Changing an antibody Fv against an archaeal VapC family toxin

A phenylalanine with a glutamate for a neighbour stood out in a mostly helical patch of our target, a VapC family toxin from an archaeal type II toxin-antitoxin system. The binder was an antibody Fv, its heavy and light chains each numbered sequentially. Every structure and outcome here was computed, and experiments might show something different.

The target: MTCFIDTSMFVAAYNKKDKYHSDANKILSDAFEGEYGTIYTSDYILNETITLILKRMKNVKIAKQLGNAILSSPRINLVVIDTRIVLNAYTTFIKKSYLFDSFTDYTSYEMTKEYNIEHLLSYDSDFDKVDVNRVY

The starting Fv: VH: EVQLVESGGGLVQPGGSLRLSCAASGFTFDSIGLNWVRQAPGKGLEWVSYIIVVFDIKYYADSVKGRFTISRDNAKNSLYLQMNSLRAEDTAVYYCARLSAGEGGKVTEFHWGQGTLVTVSS VL: DIQLTQSPSSLSASVGDRVTITCQASQDVGNYLNWYQQKPGKAPKLLIYDASKLQTGVPSRFSGSGSGTDFTFTISSLQPEDIATYYCQQYYAPSSITFGGGTKVEIK

The predicted pose of the binder on its target:
């Protein structure tokens, strides 16, 4: 059993003012307890998460805290996106450019296929357009 | 130098309350897990509570759920344990500790405080 | 809860002896298992983390092995300063962090 955590879930769990904060905390708490099996995320998700906090909140301390949580957790398997996944994501983008608003989302979609991700922990409803099991 | 220093222990009657503090100094730890662990006199180690600070995600041993609350003040680099409805079996030395290894240099260091004694007796 | 069963609960050995302590988990904990030494009146001290990794500054006579459910802690040549109680601890899931019951080690 496997899951993938994206930016929307990390940010919702962090931000107490997010309308999904309480639900996101429960989902992440369950994930860390093993409810969704092996936890994956990617260096693209790390990049997007840190960049969003720096841009939106202009708070370096918070960006460091989130980055450290993603990088330092022994239960989160951080995957470095390789050239093959990038090329597959780009191919999907060219063929179906309407699916997602960011290239990171295309790489996350390709990750769900390559790693047979059973649960995508995400508040991004764009993933409902594709064959993934979104947990939100 | 890295230090964790507990305080706030003492003698309290059953049904009473106590608040423990753990002051962290000598390092920045922003992400993974701070714990409370206790040891009753002459007994083994028992995990009590854990917090993932950045997400404010909190965990409790079944024996303390509903009675104890873990929290952190990020500005003061301090961990707290609010203990309510205390019972005789809560008598122990209470430690704050990091109990998990991280990846990336800052979170690979394990640390225990010196402990603070809580005695629950009539 | 993930239960950790340490064996033996106590042992007595001579200086220079090989000492072996086992820890069995009630379910698979991967390699998320630590070994601690505790002397009377002191806080526990980490010796081995993640089943087999030696903590900085810990003598090389201490070692650990295993994964999943079966773990072993070894002192290759027991020294007088090794008199202590030893605990295994798992951290596979945050809500189920647990310790073994301890193994008291004494010199004959």
């Amino acid at each position: 059993m496997t899951c993938f955590i994206d930016t929307s879930m990390f940010v919702a769990a962090y931000n107490k003012k997010d309308k999904y904060h309480s639900d996101a905390n429960k989902i992440l708490s369950d994930a860390f307890e093993g409810e969704y099996g092996t936890i994956y995320t990617s260096d693209y998700i790390l990049n997007e998460t840190i960049t969003l906090i720096l841009k939106r909140m202009k708070n370096v301390k918070i960006a460091k805290q989130l980055g450290n949580a993603i990088l330092s957790s022994p239960r989160i398997n951080l995957v470095v996106i390789d050239t093959r996944i990038v090329l597959n994501a780009y191919t999907t983008f060219i063929k179906k450019s309407y699916l997602f608003d960011s290239f990171t989302d295309y790489t996350s979609y390709e990750m769900t296929k390559e790693y047979n991700i059973e649960h995508l922990l995400s508040y991004d409803s764009d993933f409902d357009k594709v064959d993934v099991n979104r947990v939100y | 130098e890295v230090q964790l220093v507990e305080s706030g222990g003492g003698l309290v009657q059953p049904g009473g309350s106590l608040r423990l503090s753990c002051a962290a100094s000598g390092f920045t730890f922003d992400s993974i897990g701070l714990n409370w662990v206790r040891q009753a006199p002459g007994k083994g180690l028992e995990w009590v509570s854990y917090i993932i600070v950045v997400f404010d995600i909190k965990y409790y041993a079944d024996s303390v759920k509903g009675r104890f609350t873990i929290s952190r003040d990020n500005a003061k680099n301090s961990l707290y344990l609010q203990m309510n409805s205390l019972r005789a079996e809560d008598t122990a030395v209470y430690y704050c500790a990091r109990l998990s290894a991280g990846e990336g240099g800052k979170v690979t260091e394990f640390h225990w405080g010196q402990g603070t004694l809580v005695t629950v007796s009539s | 809860d993930i239960q950790l069963t340490q064996s033996p609960s106590s042992l007595s050995a001579s200086v220079g002896d090989r000492v072996t302590i086992t820890c069995q988990a009630s379910q698979d904990v991967g390699n998320y298992l630590n070994w601690y030494q505790q002397k009377p009146g002191k806080a526990p001290k980490l010796l081995i983390y993640d089943a087999s990794k030696l903590q900085t500054g810990v003598p090389s006579r201490f070692s650990g092995s295993g994964s999943g459910t079966d773990f072993t802690f070894t002192i290759s040549s027991l020294q007088p300063e090794d008199i202590a109680t030893y605990y295994c601890q798992q951290y596979y899931a945050p809500s189920s962090i647990t310790f073994g019951g301890g193994t008291k080690v004494e010199i004959k």

Each round made one change to the best design so far, which I will call the incumbent. Residues marked heavy or light belong to the antibody.

Round 1. We began with heavy G102S in CDR-H3. The starting design had no reliable placement on the target, so the glycine had no assignable contacts. With this change, predicted binding stayed about as before. The serine only grazed target S72, apparently too little to matter, and we kept the starting design.

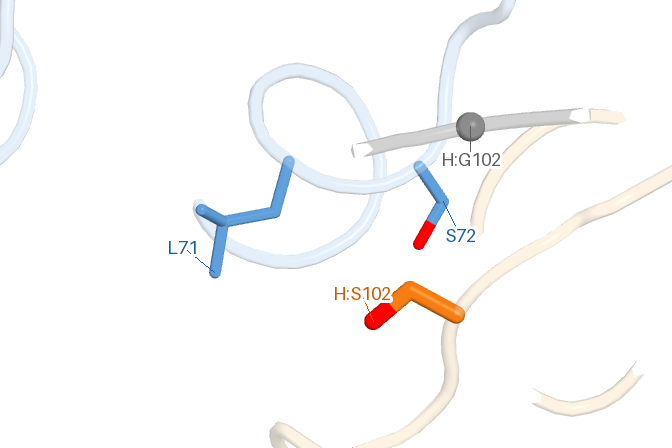
Heavy G102S near target L71 and S72, with the old binder laid onto the new pose, the old side chain gray, the new one orange and target residues blue. Here and below, any dashes link polar atoms that lie close in one sampled model; some don't hold up in repeat predictions, and the text doesn't count them.

Round 2. Heavy D56T replaced a CDR-H2 aspartate, also without known partners. Against the incumbent, the predicted advantage went to the incumbent. The variant found no dependable pose either, so contacts could not explain the cost of removing this charge.

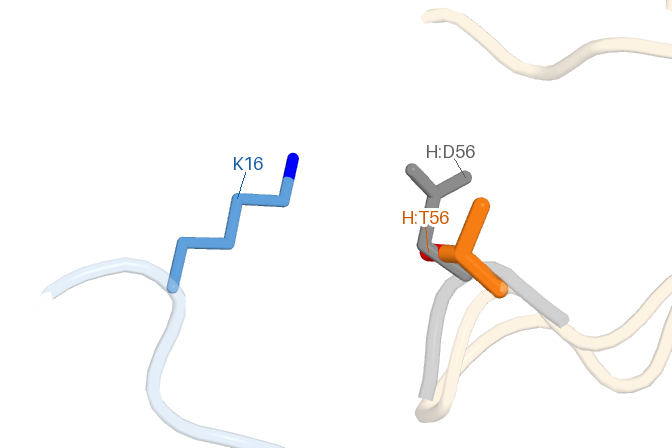
Heavy D56T beside target K16.

Round 3. Light Y92G removed a CDR-L3 ring whose contacts were unknown. Per the model, this probably lowered affinity. The pose remained uncertain, though glycine offers no side chain for packing and may have loosened the loop.

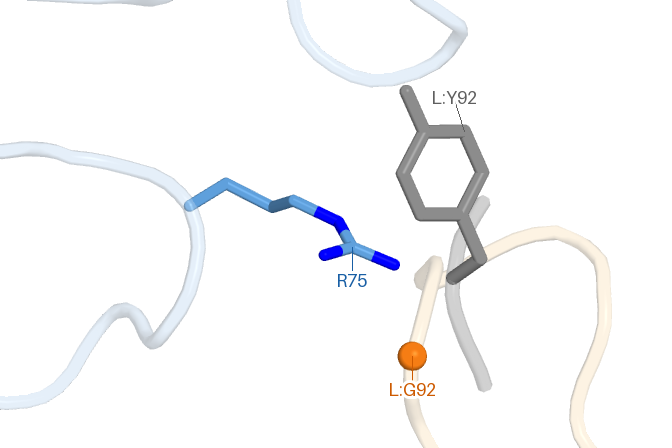
Light Y92G beside target R75.

Round 4. Heavy Y59S exchanged a CDR-H2 tyrosine, likewise unplaced, for serine. The variant behaved in the prediction as a poorer binder. Again no trustworthy pose emerged; perhaps a hydroxyl on so short a side chain could not stand in for the ring.

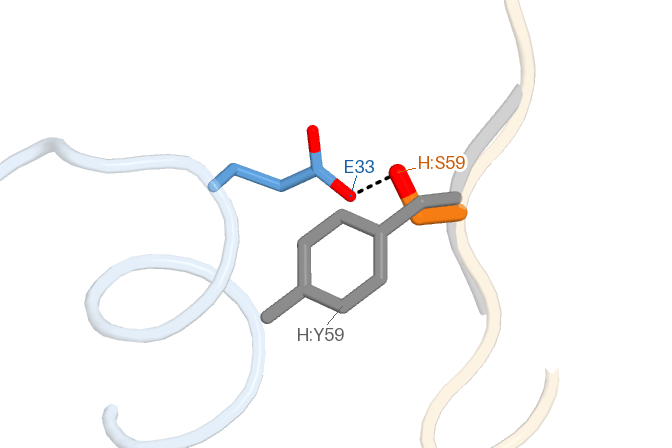
Heavy Y59S near target E33, with the old binder laid onto the new pose.

Round 5. Light A93E put an acid in CDR-L3, replacing an alanine with no established contacts. Owing to this change, the modelled complex weakened. Its pose was too uncertain to show why, although the negative charge may have been unwelcome. The starting design remained the incumbent.

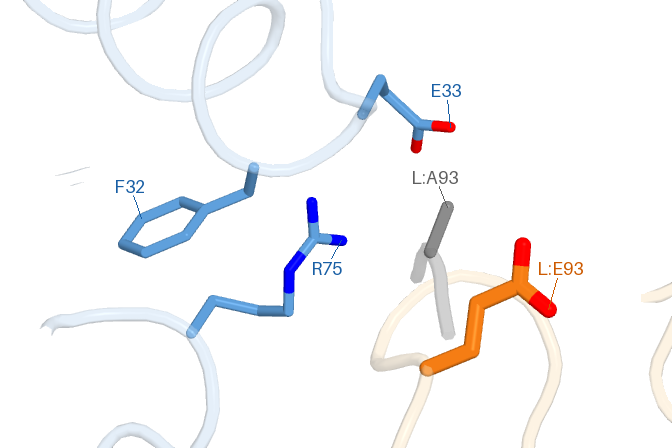
Light A93E with target F32, E33 and R75.

Round 6. Heavy F55W enlarged a CDR-H2 ring that had no defined partners. In predicted binding, the variant beat the incumbent and took its place. Now we had a credible pose. The tryptophan nestled among target F10, A13, Y14, L28, F32, L66, A69 and I70. It hydrogen-bonded to the backbone of target F10, while its own backbone bonded to target N25. The indole probably suited this hydrophobic pocket because it offers both more surface than phenylalanine and an NH donor.

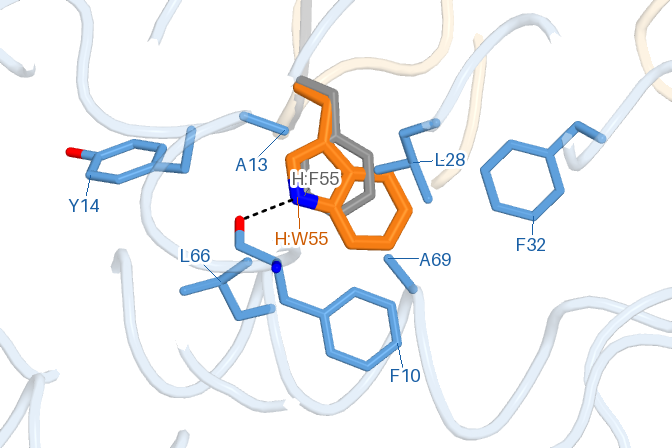
Heavy F55W among target F10, A13, Y14, L28, F32, L66 and A69.

Round 7. Heavy Y59W replaced a tyrosine that now hydrogen-bonded to the backbone of target S29 and rested against E33. The model suggested that affinity was essentially unaltered. The tryptophan lay against target F32 and E33 and bonded to the latter, seemingly an even trade. We kept the tyrosine.

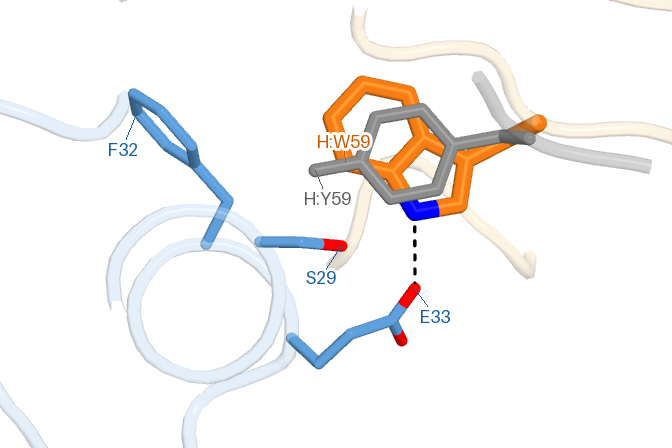
Heavy Y59W with target S29, F32 and E33.

Round 8. Heavy V54G removed a CDR-H2 side chain that pressed against target Q65 and L66. This variant was predicted to be a severely compromised binder, and the pose became unreliable. The valine probably supplied packing beside the tryptophan and restrained the loop, neither of which glycine does well.

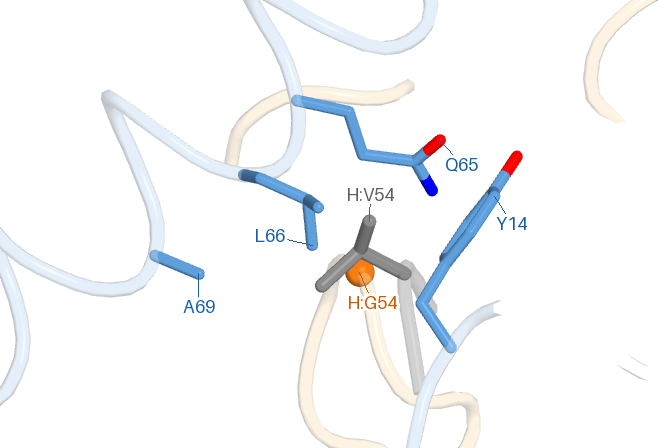
Heavy V54G with target Y14, Q65, L66 and A69.

Round 9. Heavy V53A trimmed the preceding valine, which had no consistent contact with the target. With that change, the computed complex weakened. Alanine made no lasting contact either, while heavy V54 gained packing on target Y14 and light P94 on target R75. Those gains did not explain the decline; perhaps the valine helped shape CDR-H2.

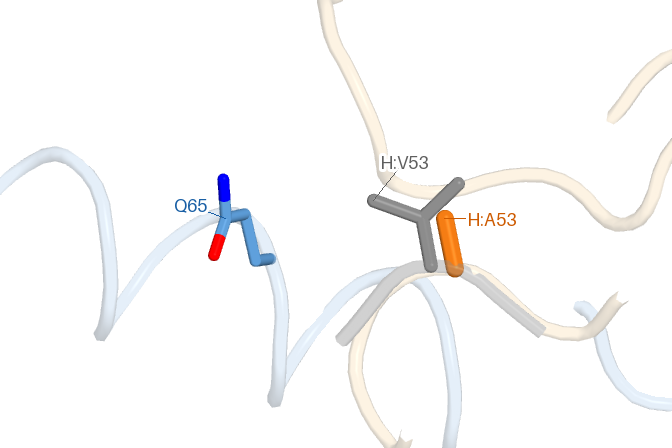
Heavy V53A near target Q65.

Round 10. Heavy I57F put a ring in CDR-H2 where isoleucine lay across target L28, S29 and F32. The predicted comparison favored the incumbent. Phenylalanine touched target N25, L28 and S29 but no longer F32, and heavy Y59 lost its bond to the target S29 backbone. The flat, bulky ring likely fitted this surface less well.

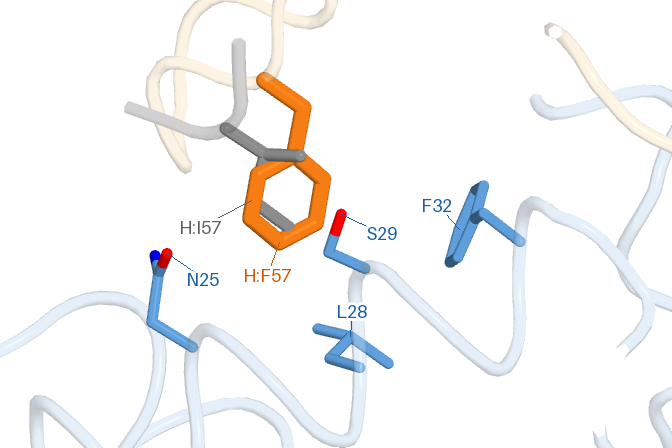
Heavy I57F with target N25, L28, S29 and F32.

Round 11. Light Y92N replaced a tyrosine that, in the incumbent, leaned on target P74 and R75. According to the model, affinity probably fell. Asparagine merely brushed target P74, and the bond from heavy Y59 to target S29 again disappeared. Taken with the earlier glycine, this suggested that the ring's broad surface mattered.

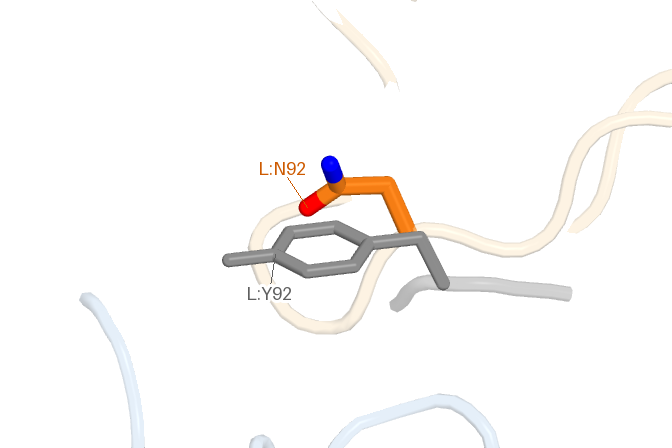
Light Y92N, with the old binder laid onto the new pose and no target residue close enough to be drawn.

Round 12. Light Y91H changed the adjacent CDR-L3 tyrosine, which had only skimmed target P74. The variant came out as a weaker predicted binder. Histidine actually packed more fully on that proline, so the contacts did not account for the result. The tyrosine may have had a supporting role within the Fv.

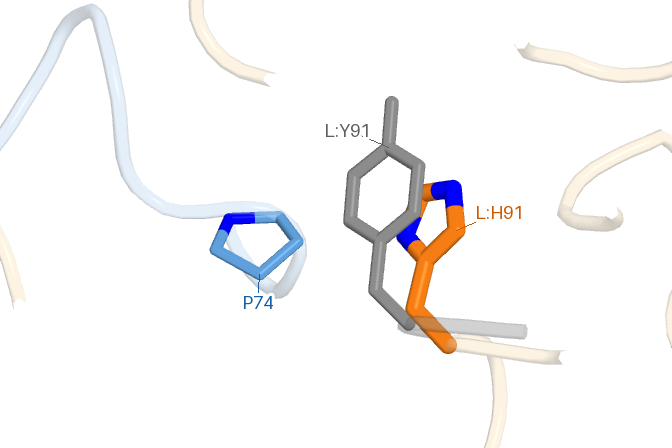
Light Y91H beside target P74, with the old binder laid onto the new pose.

Round 13. Heavy I57T returned to the isoleucine covering target L28, S29 and F32. Owing to this change, the modelled complex weakened greatly, and no convincing pose remained. Threonine is branched like isoleucine but shorter and polar, so it probably covered the hydrophobic leucine and phenylalanine poorly.

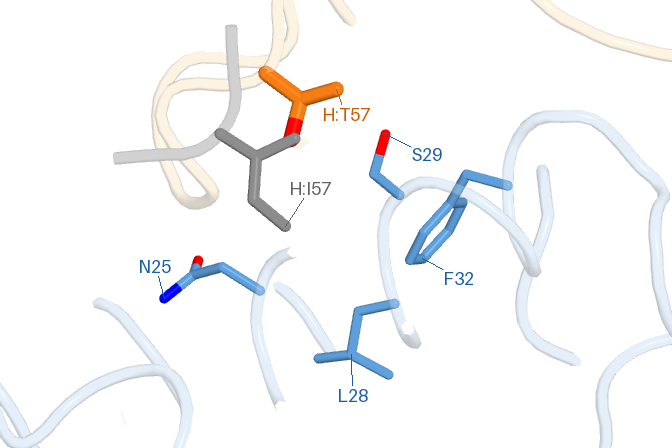
Heavy I57T with target N25, L28, S29 and F32.

Round 14. Heavy I57G removed that same side chain from the same three target residues. The predicted advantage lay with the incumbent, by a wide margin. Once more the placement was uncertain, consistent with a need for nonpolar bulk here.

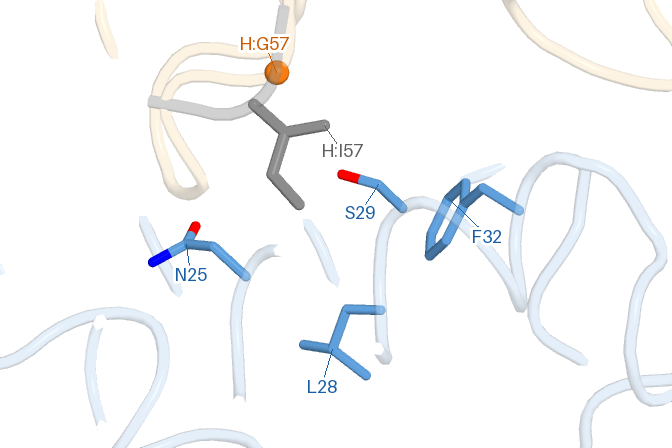
Heavy I57G with target N25, L28, S29 and F32.

Round 15. Heavy I57L swapped the isoleucine on that patch for its isomer. Per the model, affinity probably did not shift. Leucine held on to target S29 and F32, though not L28. Heavy Y59 lost its bond to target S29, but heavy D30 gained packing on target Q65, and light Y32 a bond to the target P74 backbone. A medium-sized aliphatic side chain reaching target F32 seemed to be what counted. Isoleucine stayed.

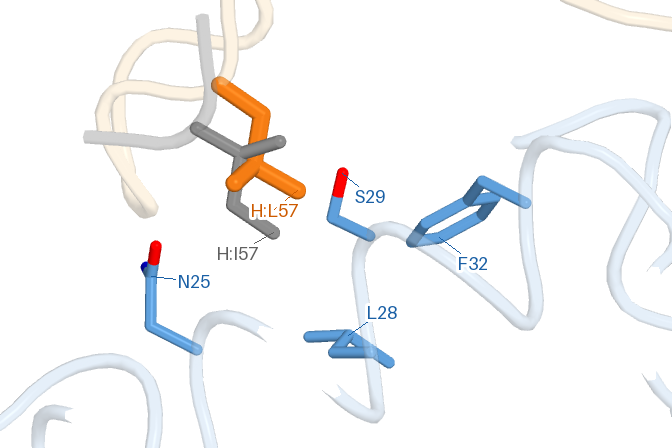
Heavy I57L with target N25, L28, S29 and F32.

Round 16. Light A93R introduced a long, basic side chain where alanine had just reached target R75. This variant behaved as a much improved binder in the prediction and became the incumbent. The arginine itself touched target E33 and R75 only lightly. Around it, however, light P94 settled onto both, and light Y32 bonded to the target P74 backbone. Positive charge near target E33 may have helped seat the loop. That would also fit the poorer result with glutamate, although that came before heavy F55W.

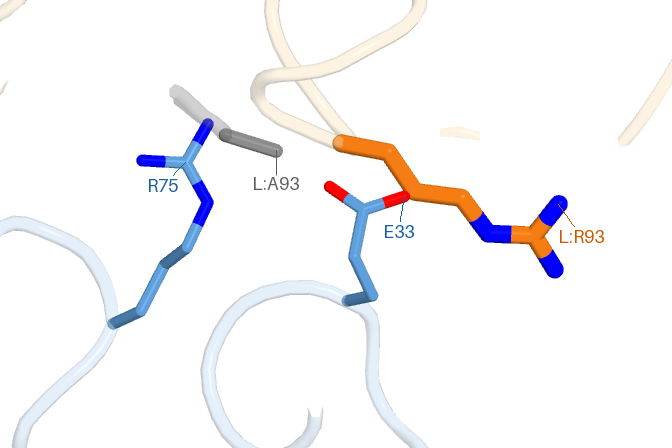
Light A93R with target E33 and R75.

Round 17. Light Y32F removed the hydroxyl from the CDR-L1 tyrosine that was hydrogen-bonded to the target P74 backbone. Owing to this change, the predicted complex strengthened, and the variant became the incumbent. The bond was gone, but the ring now lay against target P74 and R75. Close packing, without a hydroxyl to strip of water, was plausibly worth more.

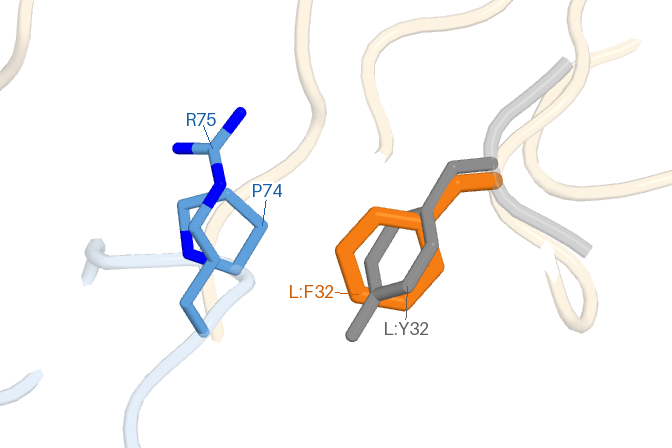
Light Y32F with target P74 and R75.

The best design overall thus carried heavy F55W, light A93R and light Y32F. It had a confidently modelled interface and was predicted to bind far better than the start.

The final Fv: VH: EVQLVESGGGLVQPGGSLRLSCAASGFTFDSIGLNWVRQAPGKGLEWVSYIIVVWDIKYYADSVKGRFTISRDNAKNSLYLQMNSLRAEDTAVYYCARLSAGEGGKVTEFHWGQGTLVTVSS VL: DIQLTQSPSSLSASVGDRVTITCQASQDVGNFLNWYQQKPGKAPKLLIYDASKLQTGVPSRFSGSGSGTDFTFTISSLQPEDIATYYCQQYYRPSSITFGGGTKVEIK

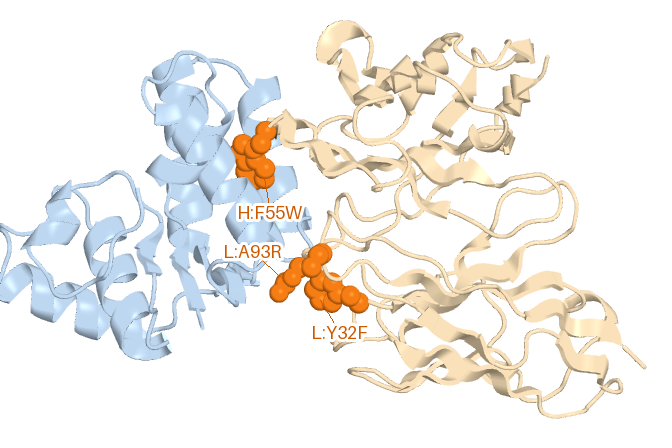
The whole final complex, with the target pale blue, the binder pale orange and side chains that differ from the start as orange spheres.

So what did this target want? Above all, the predictions favored a tryptophan at heavy 55, filling the pocket around target F10, Y14, L28, F32 and L66 and bonding to the F10 backbone. They favored hydrophobic support on either side: valine at heavy 54, and isoleucine or leucine at heavy 57. Heavy 59 accepted either tyrosine or tryptophan beside target E33.

On the light chain, the predictions favored arginine at 93, which in the final model bonded to the backbone of target E33 while light P94 and S95 also engaged that residue. Around target P74 and R75 they favored aromatic rings: phenylalanine at light 32 and tyrosines at light 91 and 92, whose backbones both ended up bonded to R75.

The predictions argued against glycine at heavy 54, a small, polar or aromatic residue at heavy 57, serine at heavy 59, threonine at heavy 56, an acid at light 93 and smaller replacements for those two light-chain tyrosines. They also favored leaving heavy V53 intact, even though it made no steady contact with the target.